A methionine on a helix of the target, flanked by valines and close to a run of β-strand, marks the site studied here. The target is a putative RNase H-like HicB family nuclease from Alphaproteobacteria, and the binder is a 120-residue nanobody. All structures and effects described come from computational prediction rather than measurement, and real binding may differ.

Target sequence: MLYYGILDGSGEVWGVRIPDLPGCHGGGATAAAAIADALTAAAEWIGDGEAPQPRPMVEVVALAEAGDVVVMVPVQRDAGL

Starting nanobody: QVQLQESGGGLVQAGGSLRLSCAASGSTSRIEMMGWYRQAPGKEREFVAGILRDGSTNYADSVKGRFTISRDNDTVYLQMNSLKPEDTAVYYCAALWLIIDDFALMFTYWGQGTQVTVSS

The two are predicted to dock like this:
Amino acid sequence: MLYYGILDGSGEVWGVRIPDLPGCHGGGATAAAAIADALTAAAEWIGDGEAPQPRPMVEVVALAEAGDVVVMVPVQRDAGL
Amino acid sequence: QVQLQESGGGLVQAGGSLRLSCAASGSTSRIEMMGWYRQAPGKEREFVAGILRDGSTNYADSVKGRFTISRDNDTVYLQMNSLKPEDTAVYYCAALWLIIDDFALMFTYWGQGTQVTVSS
């Protein structure tokens, strides 16, 4: 499943929210750390439940503010999880 | 370091046409997508039309068959035909600027918006 997140932040305070997973957030001291945390948070948010259908990237952009970064959040549901 | 300059908005009667333009300047070589979004009073901003670097296009269902997006270098156009009062909104140009291929990180740029008003 491929979700799109919105990354914002500066300096040492970064966050990722995933509009298709309400309340799912990643955070970190770098953009990379926030993205990595968001991958973990998304897997935990879904858990054993049914994963919501991702909206297209162009619809996620509508929610972004100027200077926000749109990022891919691929969630693995198969073997190895 | 991308600037977006919109033009072409205005007042038009229902059934009429308008052509919006958005010129991108600055570090434009990494723009992966340019597109149009709109926001009517009391409504959320919504996607209208987009064009990717490879030339492929996307449209919101509400505008398919009436609106056409096109690109000439770093300028995108939105041809809006058969306009309806429901198309009244501020139209925003957006650009997605690719930072890194890993995770497809794209920096979001917005224009200031141009008002489109369709009278009945």

Numbering is sequential along each chain and follows no antibody scheme. At the start, binder framework residues Y37, F47 and W110, together with L96 of CDR3, cover the target helix bearing M57, V58, V61 and A62. Binder residues 103 to 108, also in CDR3, run along target strand residues G67 to M72. Each design is made from and compared with the reference, meaning the best sequence so far.

## Design 1: F103V

F103V makes no appreciable difference to predicted binding. Binder F103 forms a backbone hydrogen bond with target M72, whereas the valine only grazes that residue. Neither the ring nor this particular bond seems essential, and the starting sequence remains the reference.

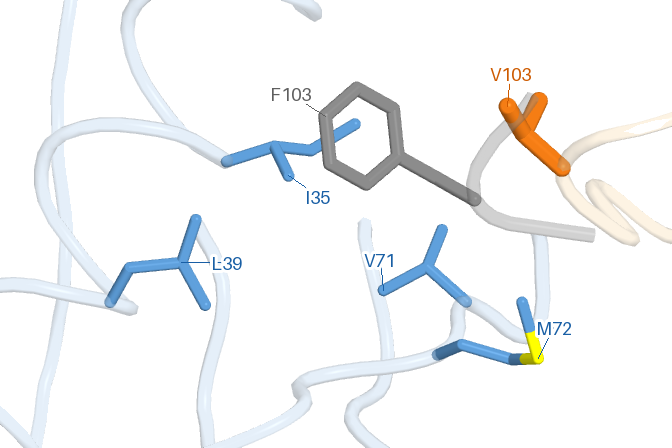
F103V near target I35, L39, V71 and M72, with the old side chain in gray, the new one in orange and target residues in blue. In every panel, a dashed line is a polar contact in that particular model; the text counts only contacts that most of the models share.

## Design 2: L96M/F103L

According to the prediction, L96M/F103L makes the binder far worse at holding the target. In the reference, binder L96 rests against target M57 and V61, and binder F103 bonds to the backbone of target M72. The variant cannot be placed reliably on the target, so its contacts are unknown. Neither mutation is kept.

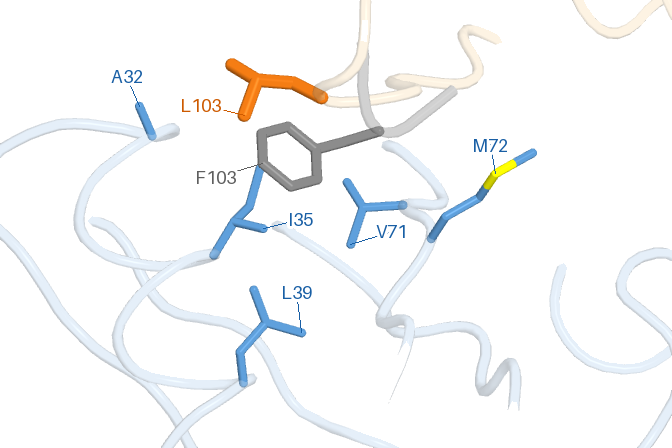
The F103L mutation of this pair, with target A32, I35, L39, V71 and M72.

## Design 3: F103L

Predicted affinity after F103L alone is essentially unchanged. The leucine gives up the backbone bond and lightly brushes target V71 and M72. This tolerance points to L96M as the likely problem in design 2, perhaps because flexible methionine fits the helix less well than leucine. The reference stands.

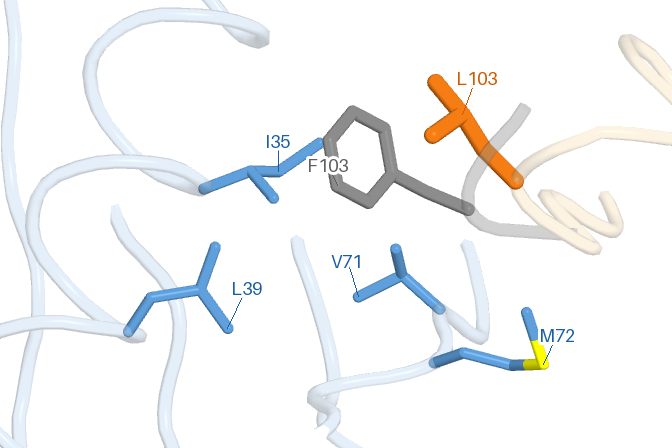
F103L beside target I35, L39, V71 and M72.

## Design 4: A104M

Variant A104M is predicted to preserve affinity. Binder A104 sits against target M72, while the longer methionine makes only glancing contact with target V70, V71 and M72. The added hydrophobic surface apparently finds nowhere to be buried, and alanine stays.

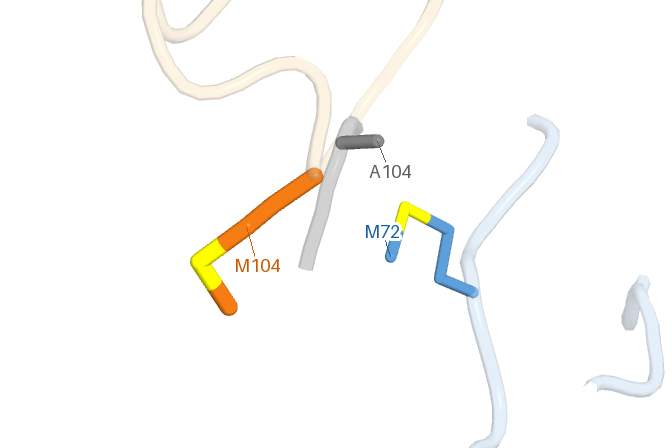
A104M next to target M72.

## Design 5: M33F/T108S

M33F/T108S makes computed binding weaker. In CDR1, F33 settles against target V58, which methionine scarcely reached. Binder S108 retains the hydrogen bonding to target D68 but loses the backbone bond to target G67, and target V69 now meets binder F107 instead of I99. Removing threonine's methyl group may loosen the strand pairing, although the mutations are not separated here. Both are dropped.

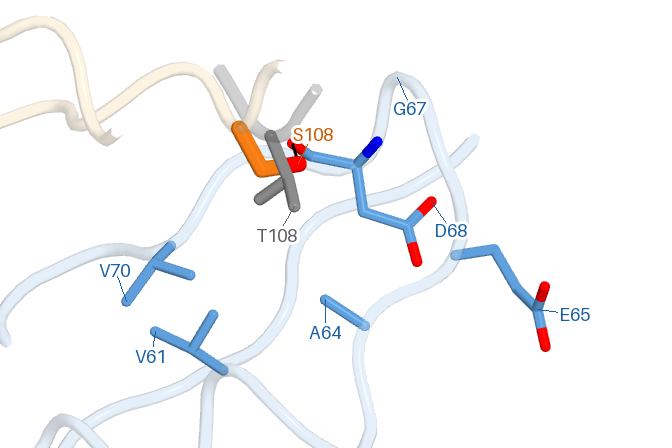
The T108S mutation of this pair, with target V61, A64, E65, G67, D68 and V70.

## Design 6: L96Y

The prediction has L96Y leaving the binder much less able to hold the target. Leucine lies against target M57 and V61, but with tyrosine no dependable bound arrangement emerges. A large ring with a polar hydroxyl plausibly fits this nonpolar spot poorly. L96 is retained.

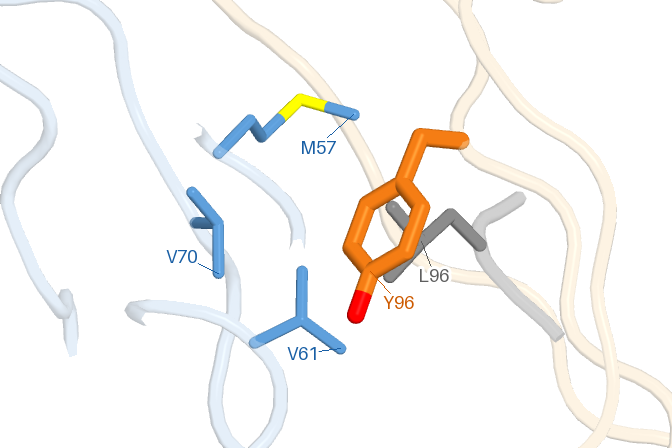
L96Y with target M57, V61 and V70.

## Design 7: T108V

Modelled affinity for the target improves after T108V. Valine has threonine's branched shape, with a methyl in place of the hydroxyl. It keeps the main-chain pairing with target D68 and gains contact with target A64, while threonine's other hydrogen bonds disappear, as does the contact between binder M106 and target M57.

Nonpolar contact seems more valuable here than a hydroxyl, and valine also favors strand geometry. Both ideas fit the decline of the serine-containing design 5. T108V enters the reference.

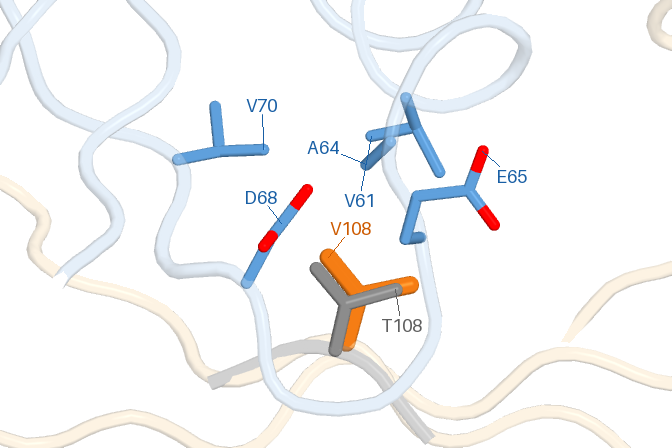
T108V among target V61, A64, E65, D68 and V70.

## Design 8: L96Y/F107V

Variant L96Y/F107V is predicted to be strongly affinity-lowering. In the reference, binder L96 meets the target helix and binder F107 lies over target G67 and V69. The variant yields no trustworthy complex to compare. L96Y was already damaging alone, so little can be learned about F107V, and neither is carried forward.

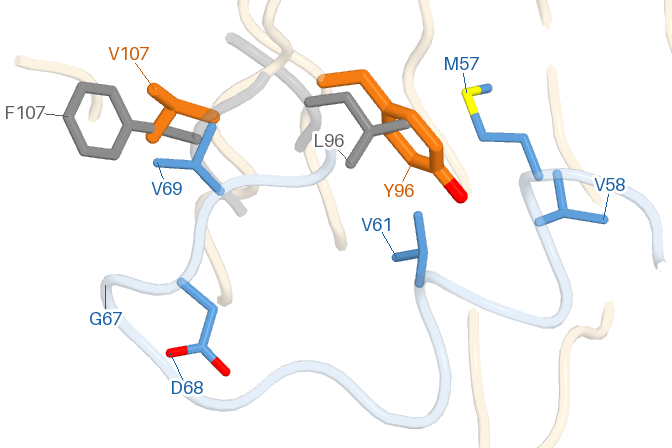
L96Y/F107V with target M57, V58, V61, G67, D68 and V69.

## Design 9: L96F/F103L

L96F/F103L makes predicted binding far weaker. The nanobody's placement is too uncertain to tell what becomes of its contacts with target M57, V61 and M72. Since F103L was tolerated earlier, suspicion falls on L96F, suggesting that a ring at 96 is troublesome even without a hydroxyl. The reference is unchanged.

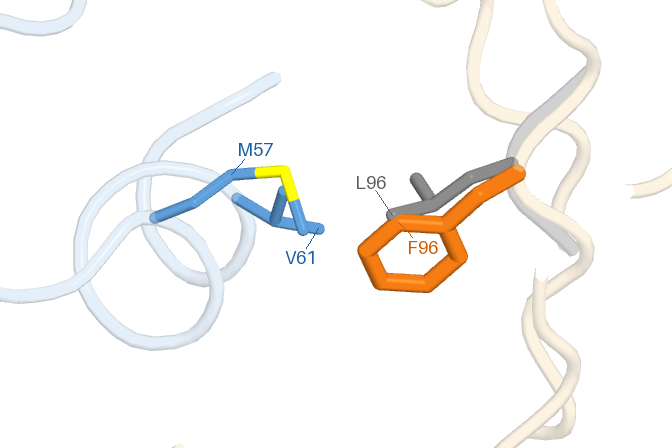
The L96F mutation of this pair, beside target M57 and V61.

## Design 10: L96F/F103R

According to the prediction, L96F/F103R greatly weakens the binder's hold. F96 still reaches target M57 and V61, while R103 only skims target M72, without the former backbone bond. Binder A104 takes over that bond, and binder M106 regains target M57.

However, binder V108 loses its backbone pairing with target D68, and binder W110 loses both its hydrogen bond to target A64 and its contact with A66. The ring at 96 may push this part of the interface apart, though a contribution from arginine is not excluded. Both mutations are discarded.

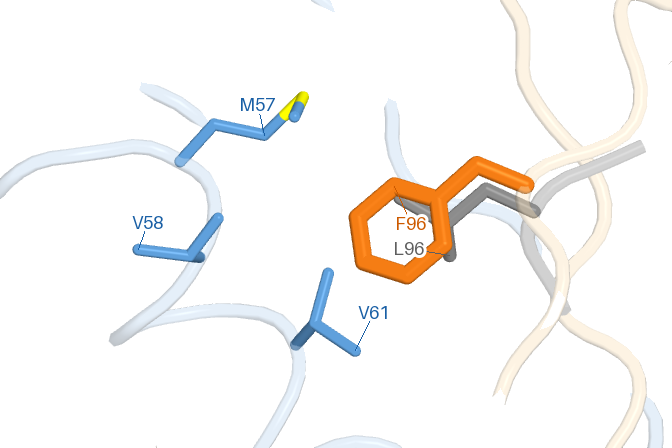
The L96F mutation of this pair, with target M57, V58 and V61.

## Design 11: F107I

Expected affinity rises after F107I. Isoleucine stays against target G67 but gives up the ring's contact with target V69. Elsewhere, binder A104 gains a backbone bond with target M72, and binder M106 returns to target M57. A smaller, β-branched residue may let CDR3 lie better along the target strand. F107I joins T108V in the reference.

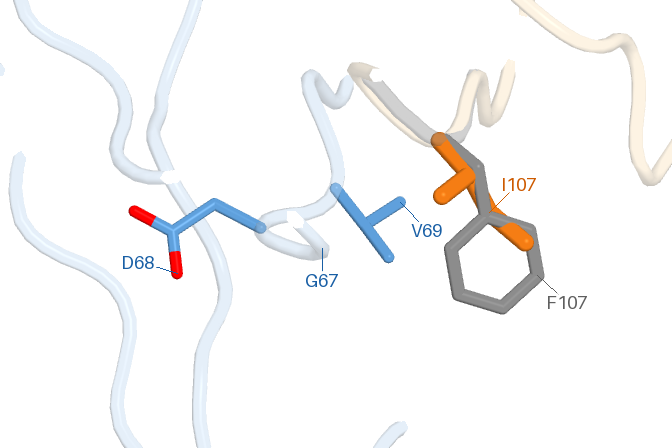
F107I alongside target G67, D68 and V69.

## Design 12: F103L

On this background, variant F103L is computed to be affinity-preserving. Phenylalanine and leucine both make only marginal contact with target M72, and binder A104 trades its backbone bond to that residue for a packing contact. Position 103 again appears permissive, and the reference keeps F103.

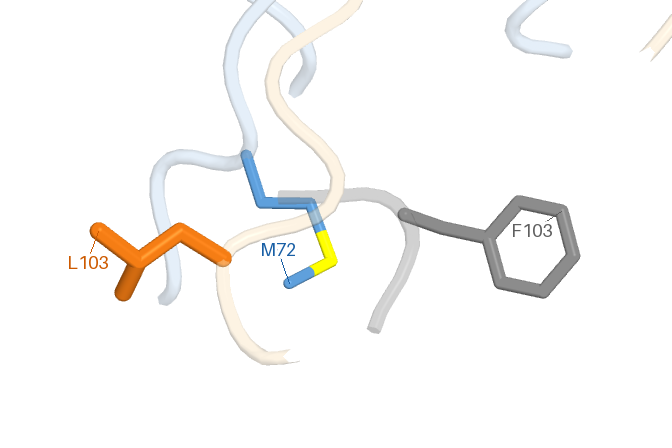
F103L near target M72, with the old binder superimposed on the new pose.

## Design 13: M33Y/L98A

M33Y/L98A makes modelled binding stronger. Binder M33 by now rests on target V58, and tyrosine extends that contact to target M57, although binder V108 loses touch with target V61. At CDR3 position 98, neither leucine nor alanine consistently meets the target. Broader coverage of the helix by the ring is a plausible explanation, but L98A could act through loop shape, and neither mutation is tested alone. Both enter the reference.

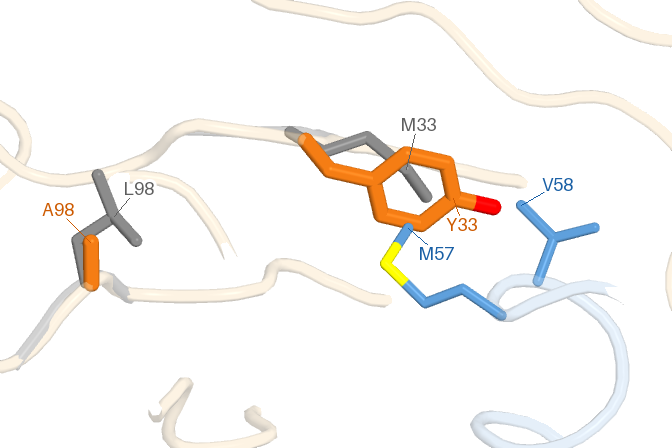
M33Y/L98A with target M57 and V58.

## Design 14: A104S

By prediction, A104S leaves the binder no better or worse at holding the target. Serine preserves the backbone bond with target M72 and also nestles against that residue. A main-chain bond needs no particular side chain, which may help explain the tolerance at 104. The mutation is not adopted.

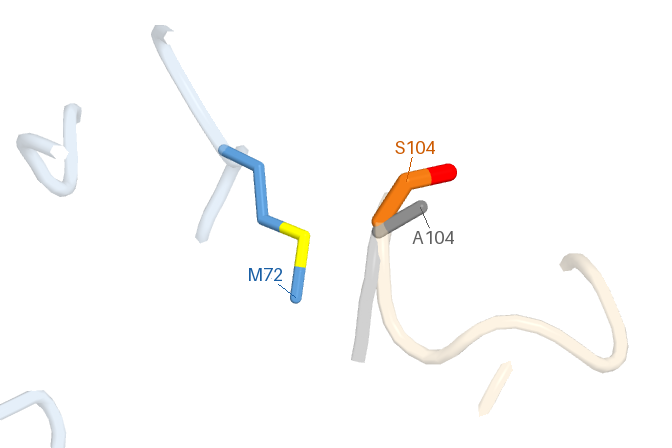
A104S beside target M72.

## Design 15: N58L/L96I

Predicted affinity is reduced after N58L/L96I. Binder position 58, in CDR2, hardly reaches target V58 with either side chain. Binder I96 keeps contact with target V61 but loses target M57, while binder M106 picks up target Y4. The lost methionine contact is a likely cause, and the reference stays as it is.

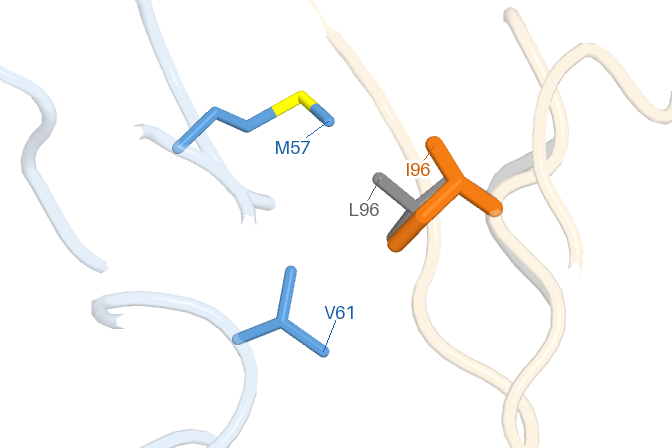
The L96I mutation of this pair, with target M57 and V61.

## Design 16: L96I

Variant L96I is predicted to lower affinity sharply. Isoleucine again meets target V61 without M57. Binder Y33 also loses target M57, although binder V108 regains target V61. Moving the branch closer to the backbone seems to spoil the fit despite an unchanged volume. The milder decline in design 15 hints that N58L compensates in part, but its own contacts do not show how. Leucine stays.

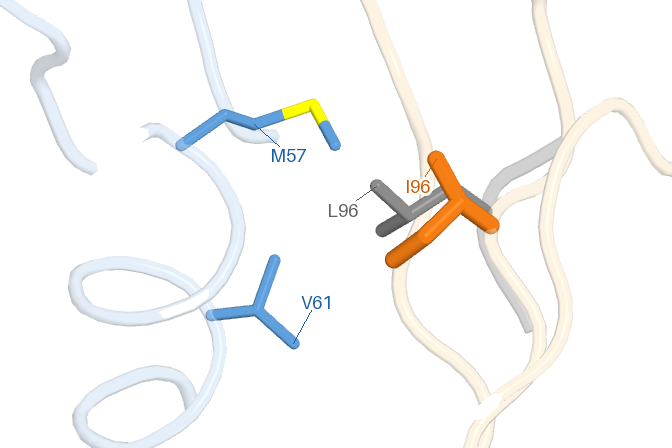
L96I next to target M57 and V61.

## Design 17: L96F

L96F alone makes computed binding much weaker. The ring adds target V58 to leucine's contacts with M57 and V61. Around it, binder Y33 loses target M57, binder I99 loses target V69, and binder V108 shifts from target A64 to V61. As in design 10, extra bulk appears to fit only at the expense of neighboring contacts. The mutation is not kept.

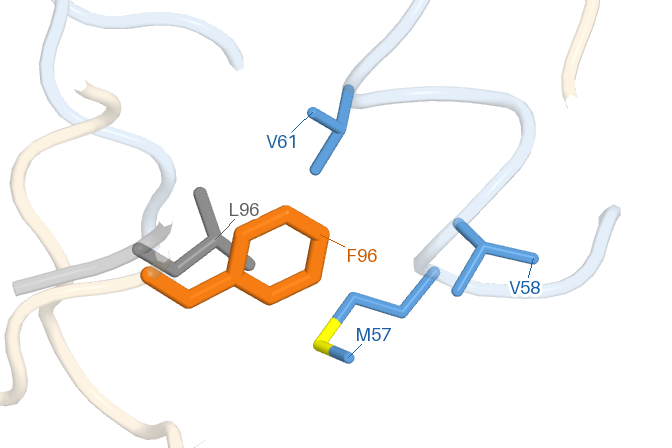
L96F with target M57, V58 and V61.

## Design 18: I107R

According to the prediction, the binder holds the target about equally well with I107R. Arginine maintains the contact with target G67 and adds a hydrogen bond to its backbone. The cost of ordering and partly desolvating a long, charged side chain may offset that bond. The reference keeps I107.

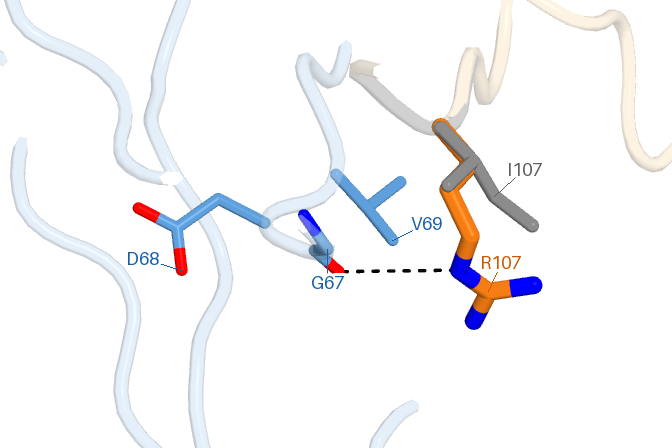
I107R alongside target G67, D68 and V69.

## The best design and the preferences of the target

The best sequence is that of design 13, which carries M33Y/L98A/F107I/T108V. It is predicted to bind far better than the starting nanobody, and its interface is modelled with confidence.

Final nanobody: QVQLQESGGGLVQAGGSLRLSCAASGSTSRIEYMGWYRQAPGKEREFVAGILRDGSTNYADSVKGRFTISRDNDTVYLQMNSLKPEDTAVYYCAALWAIIDDFALMIVYWGQGTQVTVSS

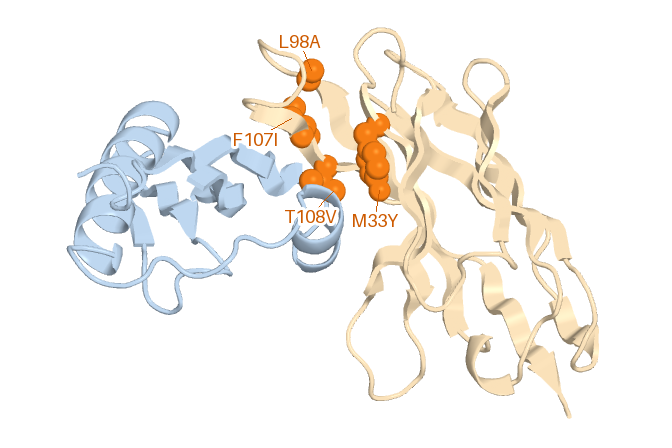
The whole final complex, with the target in pale blue, the binder in pale orange and the side chains of M33Y/L98A/F107I/T108V as orange spheres.

The predictions favor a closely fitted, largely nonpolar cover for the target helix. Binder L96, against target M57 and V61, is the most demanding position tested. Aromatic binder residues Y33, Y37 and F47 gather around target V58, with the benefit of Y33 seen only together with A98. Binder W110 covers target V61, A62 and A66, while binder Y37, R45 and W110 hydrogen-bond to the target backbone. These framework residues are never mutated, so their importance is inferred from contacts alone.

Along the target strand, the predictions favor backbone pairing of binder A104 with target M72, binder M106 with target V70, and binder V108 with target G67 and D68. Binder I99 and L105 add hydrophobic contact around target V69. Small, branched, nonpolar valine is preferred to threonine at 108, and isoleucine is preferred to phenylalanine at 107, where arginine does about as well. Single mutations at 103 and 104 are tolerated but bring no gain.

Above all, the predictions argue against replacing binder L96. Tyrosine, phenylalanine and isoleucine each cause a large loss of predicted affinity, and methionine probably does too. At this spot the target appears to need both the size and the branching of leucine.